The target is an SH3 domain-containing protein from Flavobacteriaceae, or possibly one domain of it.

Target sequence: MKKHILLIFLLNFGIGMAQTQVPFFEQIAFDFYRTEILPKKPAKNKIRIYKEIQPYKLTETPFWYPRCLEKIEIEEYDNSKHNVSNKTELNLDNIDQKDFKIKKYGKGNYPKLYVSQSLTLSENRILVVLKKVEKWSGIYYYIELDKKGKITNWCQDGYIE

Starting binder: DELEEILELLKDNRDEFIKIIDEYIDDPEKAEEKAAEFVNELMEEAGYTGLRVMIKYEPEDPDDEKIEFAIEILPKDGDDNPSIAYITIKR

All structures and binding changes described here were predicted by computer, and none was measured.

The first variant put lysine in place of the binder's Asp80 and asparagine in place of Ser83, and it scored above the starting design. Neither loop position touched the target consistently before or after, so the contacts do not explain the gain. Both replacements were kept in the template, the best design so far and the basis for the next variant.

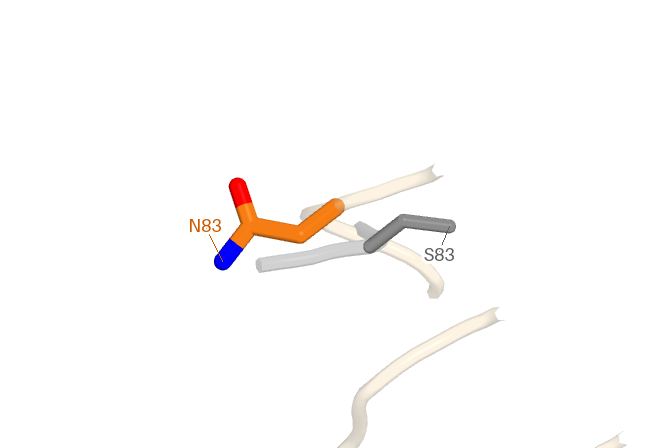
Asparagine in place of Ser83, with no target residue near enough to draw; in the close-ups, old side chains are gray, new ones orange and target residues blue. In every panel, a dashed line is a polar contact in that particular model; the text goes by what most predictions agree on, which may be fewer bonds.

With arginine in place of Lys11, tyrosine in place of Glu68, histidine in place of Tyr86 and aspartate in place of Ile87, the binder scored far below the template. It could not be placed reliably on the target. In the template, Lys11 lay against the target's Trp136 and Ile160, while Tyr86, on the binder's second strand, met the target's Arg67 and Cys68. Disturbing either patch could have mattered, but the replacements cannot be judged separately.

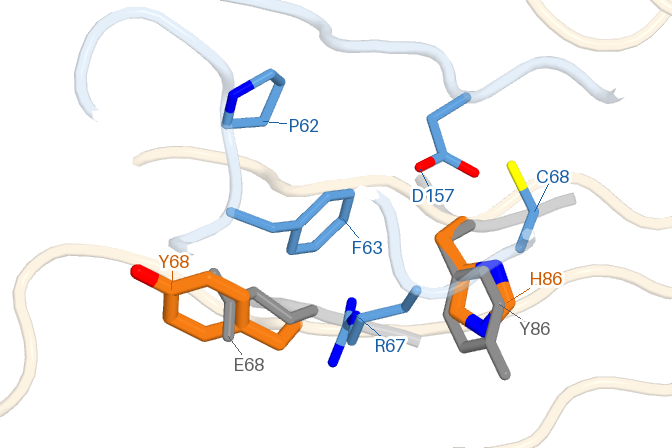
Histidine in place of Tyr86 and tyrosine in place of Glu68, with target Pro62, Phe63, Arg67, Cys68 and Asp157.

Threonine in place of Asp1, leucine in place of Lys11, glutamine in place of Arg14 and glutamine in place of Tyr86 together fell far below the template. No dependable complex emerged. Asp1 had hydrogen-bonded to the target's Tyr141 and Gln156, and Arg14 to the backbone of its Glu161, so this variant altered polar anchors at both ends of the first helix as well as the strand's tyrosine.

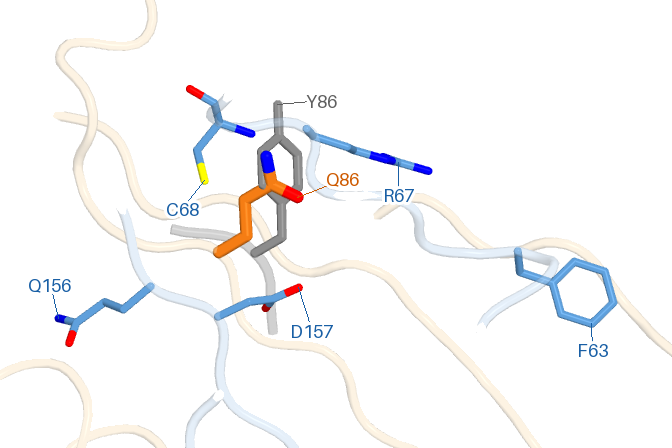
Glutamine in place of Tyr86, with target Phe63, Arg67, Cys68, Gln156 and Asp157.

Leucine in place of Pro82 scored about level with the template and was not kept. Neither side chain made lasting contact from this loop. Elsewhere, Lys11 traded the target's Trp136 for Ser137, and Leu7 lost touch with target Gly158, to no net effect.

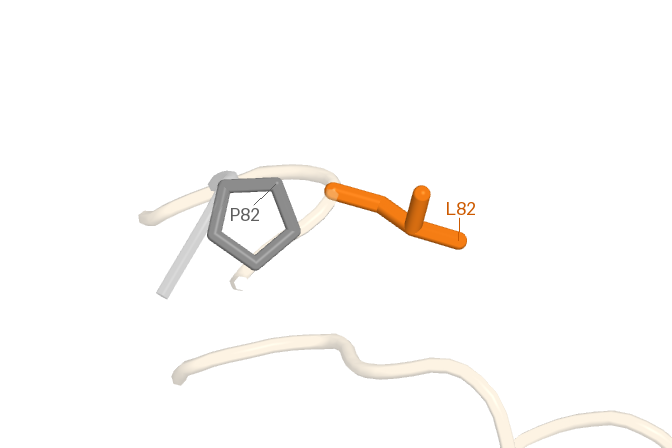
Leucine in place of Pro82, with no target residue near enough to draw.

A variant carrying isoleucine in place of Leu10, glutamate in place of Tyr86, methionine in place of Ile87 and tyrosine in place of Thr88 scored far below the template. Its position on the target was uncertain. Binder residues 86 and 88 had paired, backbone to backbone, with the target strand at Gly158 and Ile160. Such bonds do not require a particular side chain, but replacing several consecutive residues may have unsettled the strand that presented them.

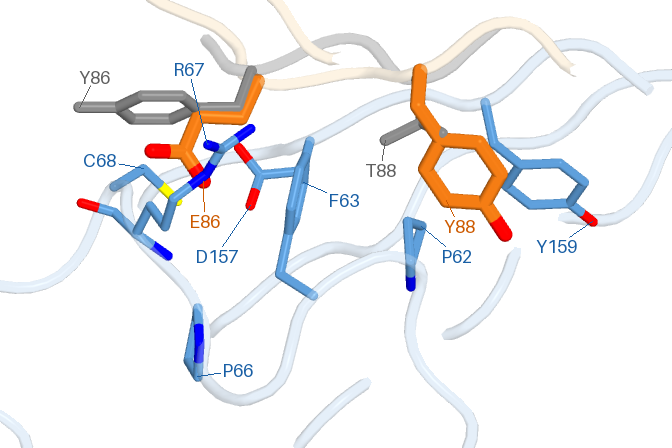
Glutamate in place of Tyr86 and tyrosine in place of Thr88, with target Pro62, Phe63, Pro66, Arg67, Cys68, Asp157 and Tyr159.

Methionine in place of Glu68, paired with valine in place of Ile89, came in below the template. Glu68, on the first strand, had grazed the target's Phe63 and Arg67, whereas methionine held no contact. Valine, a carbon smaller than isoleucine, only just reached target Ile160, and Tyr86 lost contact with target Cys68. Thinner packing is a plausible cause, though neither replacement was tested alone.

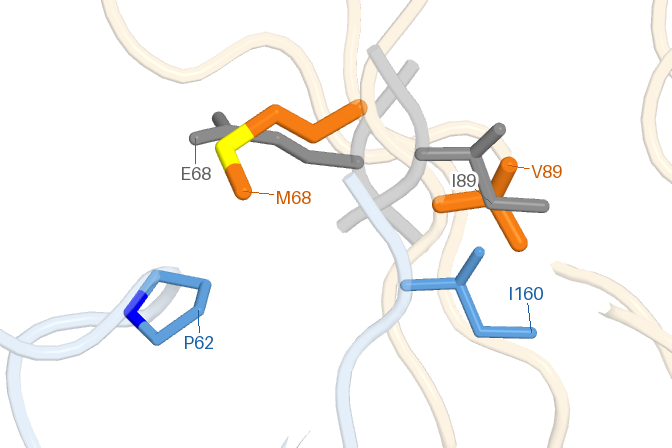
Methionine in place of Glu68 and valine in place of Ile89, with target Pro62 and Ile160.

Next came lysine in place of Leu7, methionine in place of Lys66, leucine in place of Phe69 and proline in place of Ala85, which scored far below the template. The prediction settled on no credible binding mode. Leu7 had rested on the target's Ile139, Gly158 and Ile160, a nonpolar surface ill suited to a charge. Proline also lacks the backbone NH used in strand pairing, so either change could have contributed.

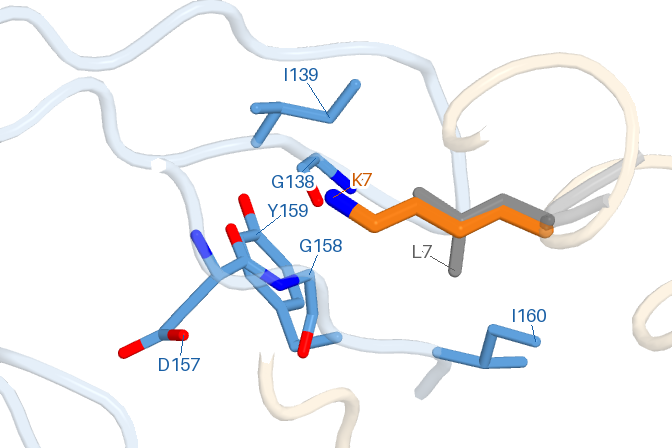
Lysine in place of Leu7, with target Gly138, Ile139, Asp157, Gly158, Tyr159 and Ile160.

Serine in place of Asp1, on its own, dropped the score far below the template's. The binder no longer had a well-defined position. Aspartate's hydrogen bonds to the target's Tyr141 and Gln156 may have secured the start of the helix in a way that shorter, uncharged serine could not.

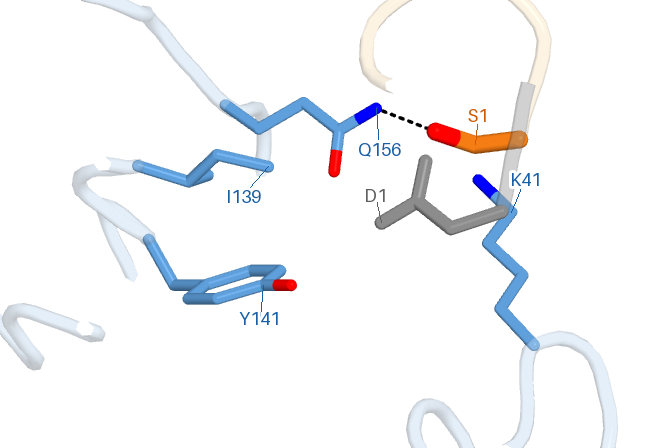
Serine in place of Asp1, with target Lys41, Ile139, Tyr141 and Gln156.

Leucine in place of Asp1, tryptophan in place of both Leu7 and Lys11, and leucine in place of Ala85 also scored far below the template. No reliable arrangement was found. The tryptophans may have crowded the helix face over the target's Ile139 and Ile160, but losing Asp1 had already been enough for such a result.

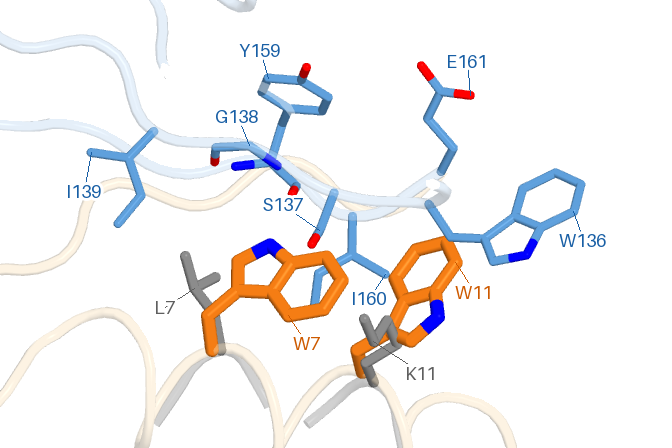
Tryptophan in place of Leu7 and Lys11, with target Trp136, Ser137, Gly138, Ile139, Tyr159, Ile160 and Glu161.

Phenylalanine in place of Leu3, isoleucine in place of Leu7, glycine in place of Asp61 and arginine in place of Ala85 lifted the score above the template's. Phe3 kept leucine's contacts with the target's Ile139 and Gln156 and extended to Asp157 and Gly158, while Ile7 gave up Gly158. Arg85 lay along target Gln156, which alanine had only brushed, and loop position 61 stayed clear of the target. The binder's Glu4 and Lys11 gained hydrogen bonds to target Tyr141 and Ser137, respectively. Fuller coverage around Gln156 may explain the gain, though no single replacement can be credited. All four entered the template.

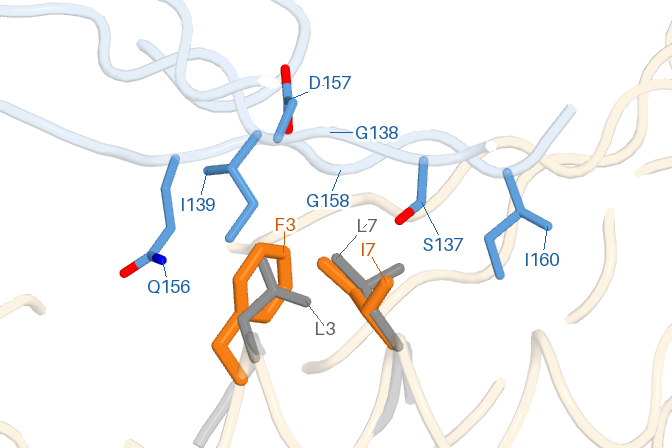
Isoleucine in place of Leu7 and phenylalanine in place of Leu3, with target Ser137, Gly138, Ile139, Gln156, Asp157, Gly158 and Ile160.

Phenylalanine in place of Ile7 scored above this template and was carried forward. Isoleucine had reached the target's Ile139 and Ile160; the ring covered these plus Ser137, Gly138, Gly158 and Tyr159. Glycines leave the backbone exposed, and a flat ring probably suited that shallow surface. The gain came even though Lys11 lost its hydrogen bond to target Ser137 and the binder's Glu8 approached the like-charged target Glu134.

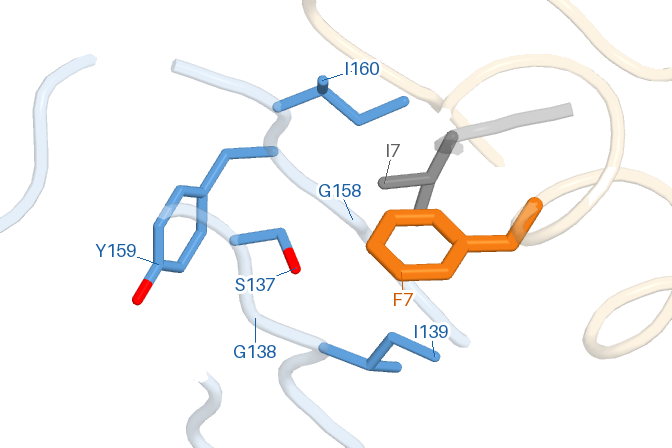
Phenylalanine in place of Ile7, with target Ser137, Gly138, Ile139, Gly158, Tyr159 and Ile160.

Glutamine in place of both Phe3 and Arg85 left the binder scoring far below the template. Gln3 hydrogen-bonded to the target's Lys41 instead of covering Ile139 and Gln156, and Gln85 retained little of arginine's packing and hydrogen bonding with Gln156. The binder shifted, and its Glu4 lost a salt bridge to target Lys132 and the hydrogen bond to Tyr141. New polar contacts, including a salt bridge from Asp1 to target Lys41, apparently did not compensate.

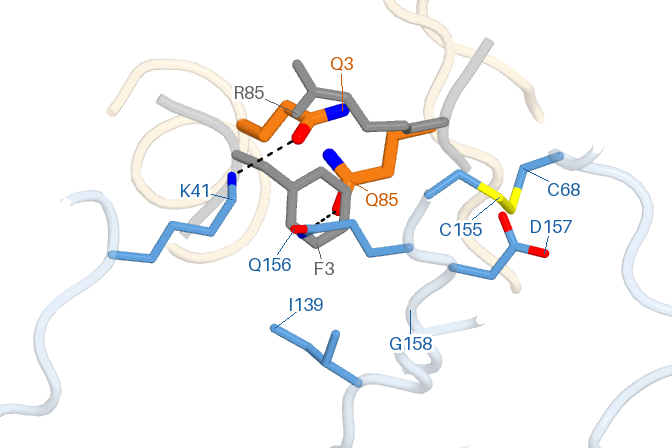
Glutamine in place of Phe3 and Arg85, with target Lys41, Cys68, Ile139, Cys155, Gln156, Asp157 and Gly158.

Tryptophan in place of Phe3, leucine in place of Phe7, serine in place of Pro82 and leucine in place of Ile87 gave a score far below the template's. Trp3 missed the target's Ile139 despite its size, and Leu7 covered only Ile139 and Ile160. Leu87 added contact with target Tyr159, but the binder moved and Lys11 lost a salt bridge to target Glu134. A poorer fit of the helix seems the likeliest explanation.

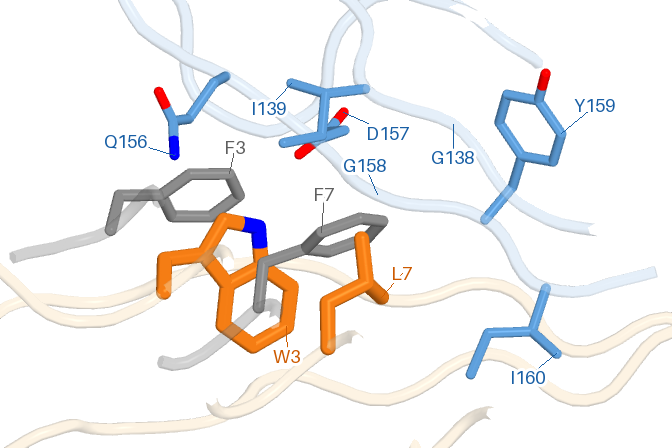
Leucine in place of Phe7 and tryptophan in place of Phe3, with target Gly138, Ile139, Gln156, Asp157, Gly158, Tyr159 and Ile160.

The combination of leucine in place of Phe3, glutamate in place of Lys11, arginine in place of Glu58 and phenylalanine in place of Tyr86 scored far below the template. It yielded no trustworthy complex. Reversing the charge at position 11 could have turned attraction to the target's Glu134 into repulsion, although the smaller side chain at position 3 and the missing hydroxyl at 86 may also have counted.

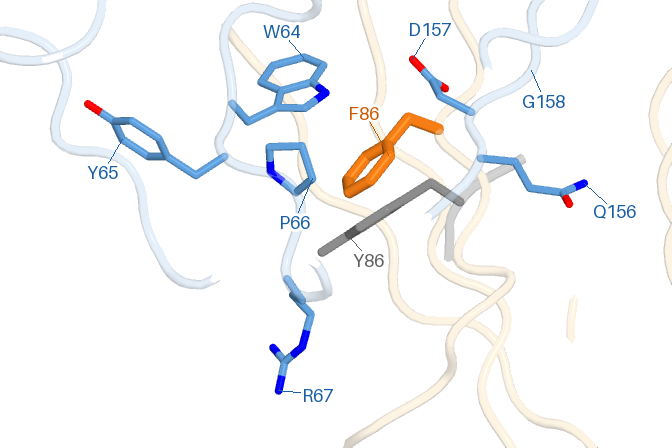
Phenylalanine in place of Tyr86, with target Trp64, Tyr65, Pro66, Arg67, Gln156, Asp157 and Gly158.

Alanine in place of Tyr86 scored below the template. The backbone still paired with the target's Gly158, but packing against Arg67 and Cys68 disappeared, as did Glu4's salt bridge to target Lys132. This suggests that the ring added predicted affinity beyond strand pairing. Because the loss was moderate, the steeper falls of other variants altered at position 86 need not have stemmed from that position.

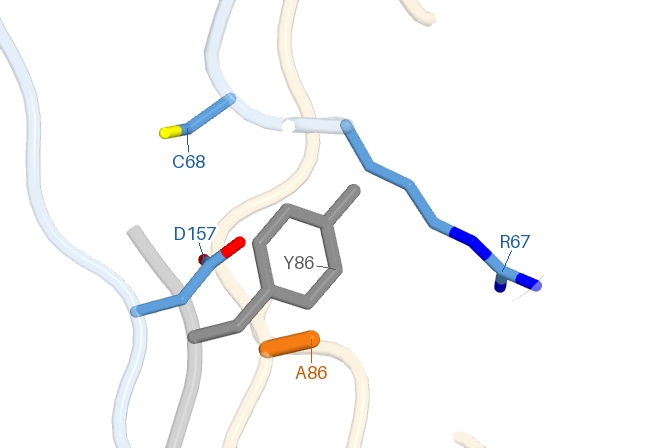
Alanine in place of Tyr86, with target Arg67, Cys68 and Asp157.

The best design overall was the template containing Phe3, Phe7, Gly61, Lys80, Asn83 and Arg85. It scored far above the start, with a confidently predicted interface. In this complex, Lys80 formed a salt bridge with the target's Glu36 and Asn83 hydrogen-bonded to its Asn153 and Trp154, contacts not seen when they were introduced.

Final binder: DEFEEIFELLKDNRDEFIKIIDEYIDDPEKAEEKAAEFVNELMEEAGYTGLRVMIKYEPEGPDDEKIEFAIEILPKDGDKNPNIRYITIKR

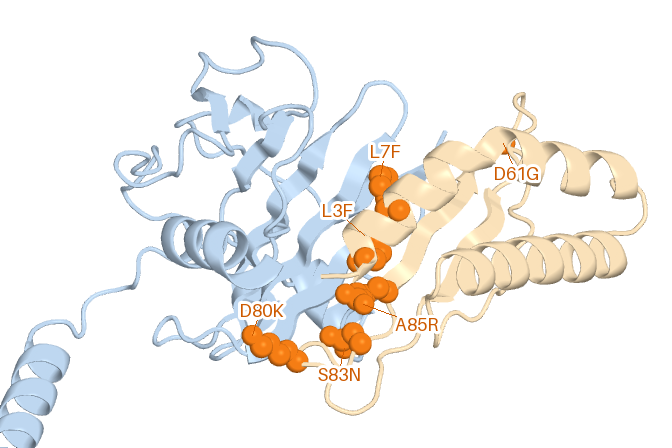
The whole final complex, with the target pale blue, the binder pale orange and side chains that differ from the start as orange spheres.

For this target, the predictions favored a binder that laid a helix over Ile139 and Ile160 and paired a strand with the stretch from Gln156 to Ile160. On the binder's helix, phenylalanine at position 7 had the clearest support, and phenylalanine at 3 accompanied a gain. Charged residues flanked these rings: Glu4 facing target Lys132 and Tyr141, Lys11 facing Glu134, and Arg14 reaching Glu161. Asp1 was worth keeping, although it made no steady contact in the final complex. The binder's strand did best with long, polar Arg85 against target Gln156, aromatic Tyr86 against Arg67 and Cys68, isoleucines 87 and 89 against Ile160, and backbone pairing through residues 86, 88 and 90.

The predictions argued most directly against serine at binder position 1 and alanine at 86. On weaker evidence from combined replacements, they also disfavored polar side chains or tryptophan at 3 and 7, a negative charge at 11, proline at 85 and a smaller side chain at 89.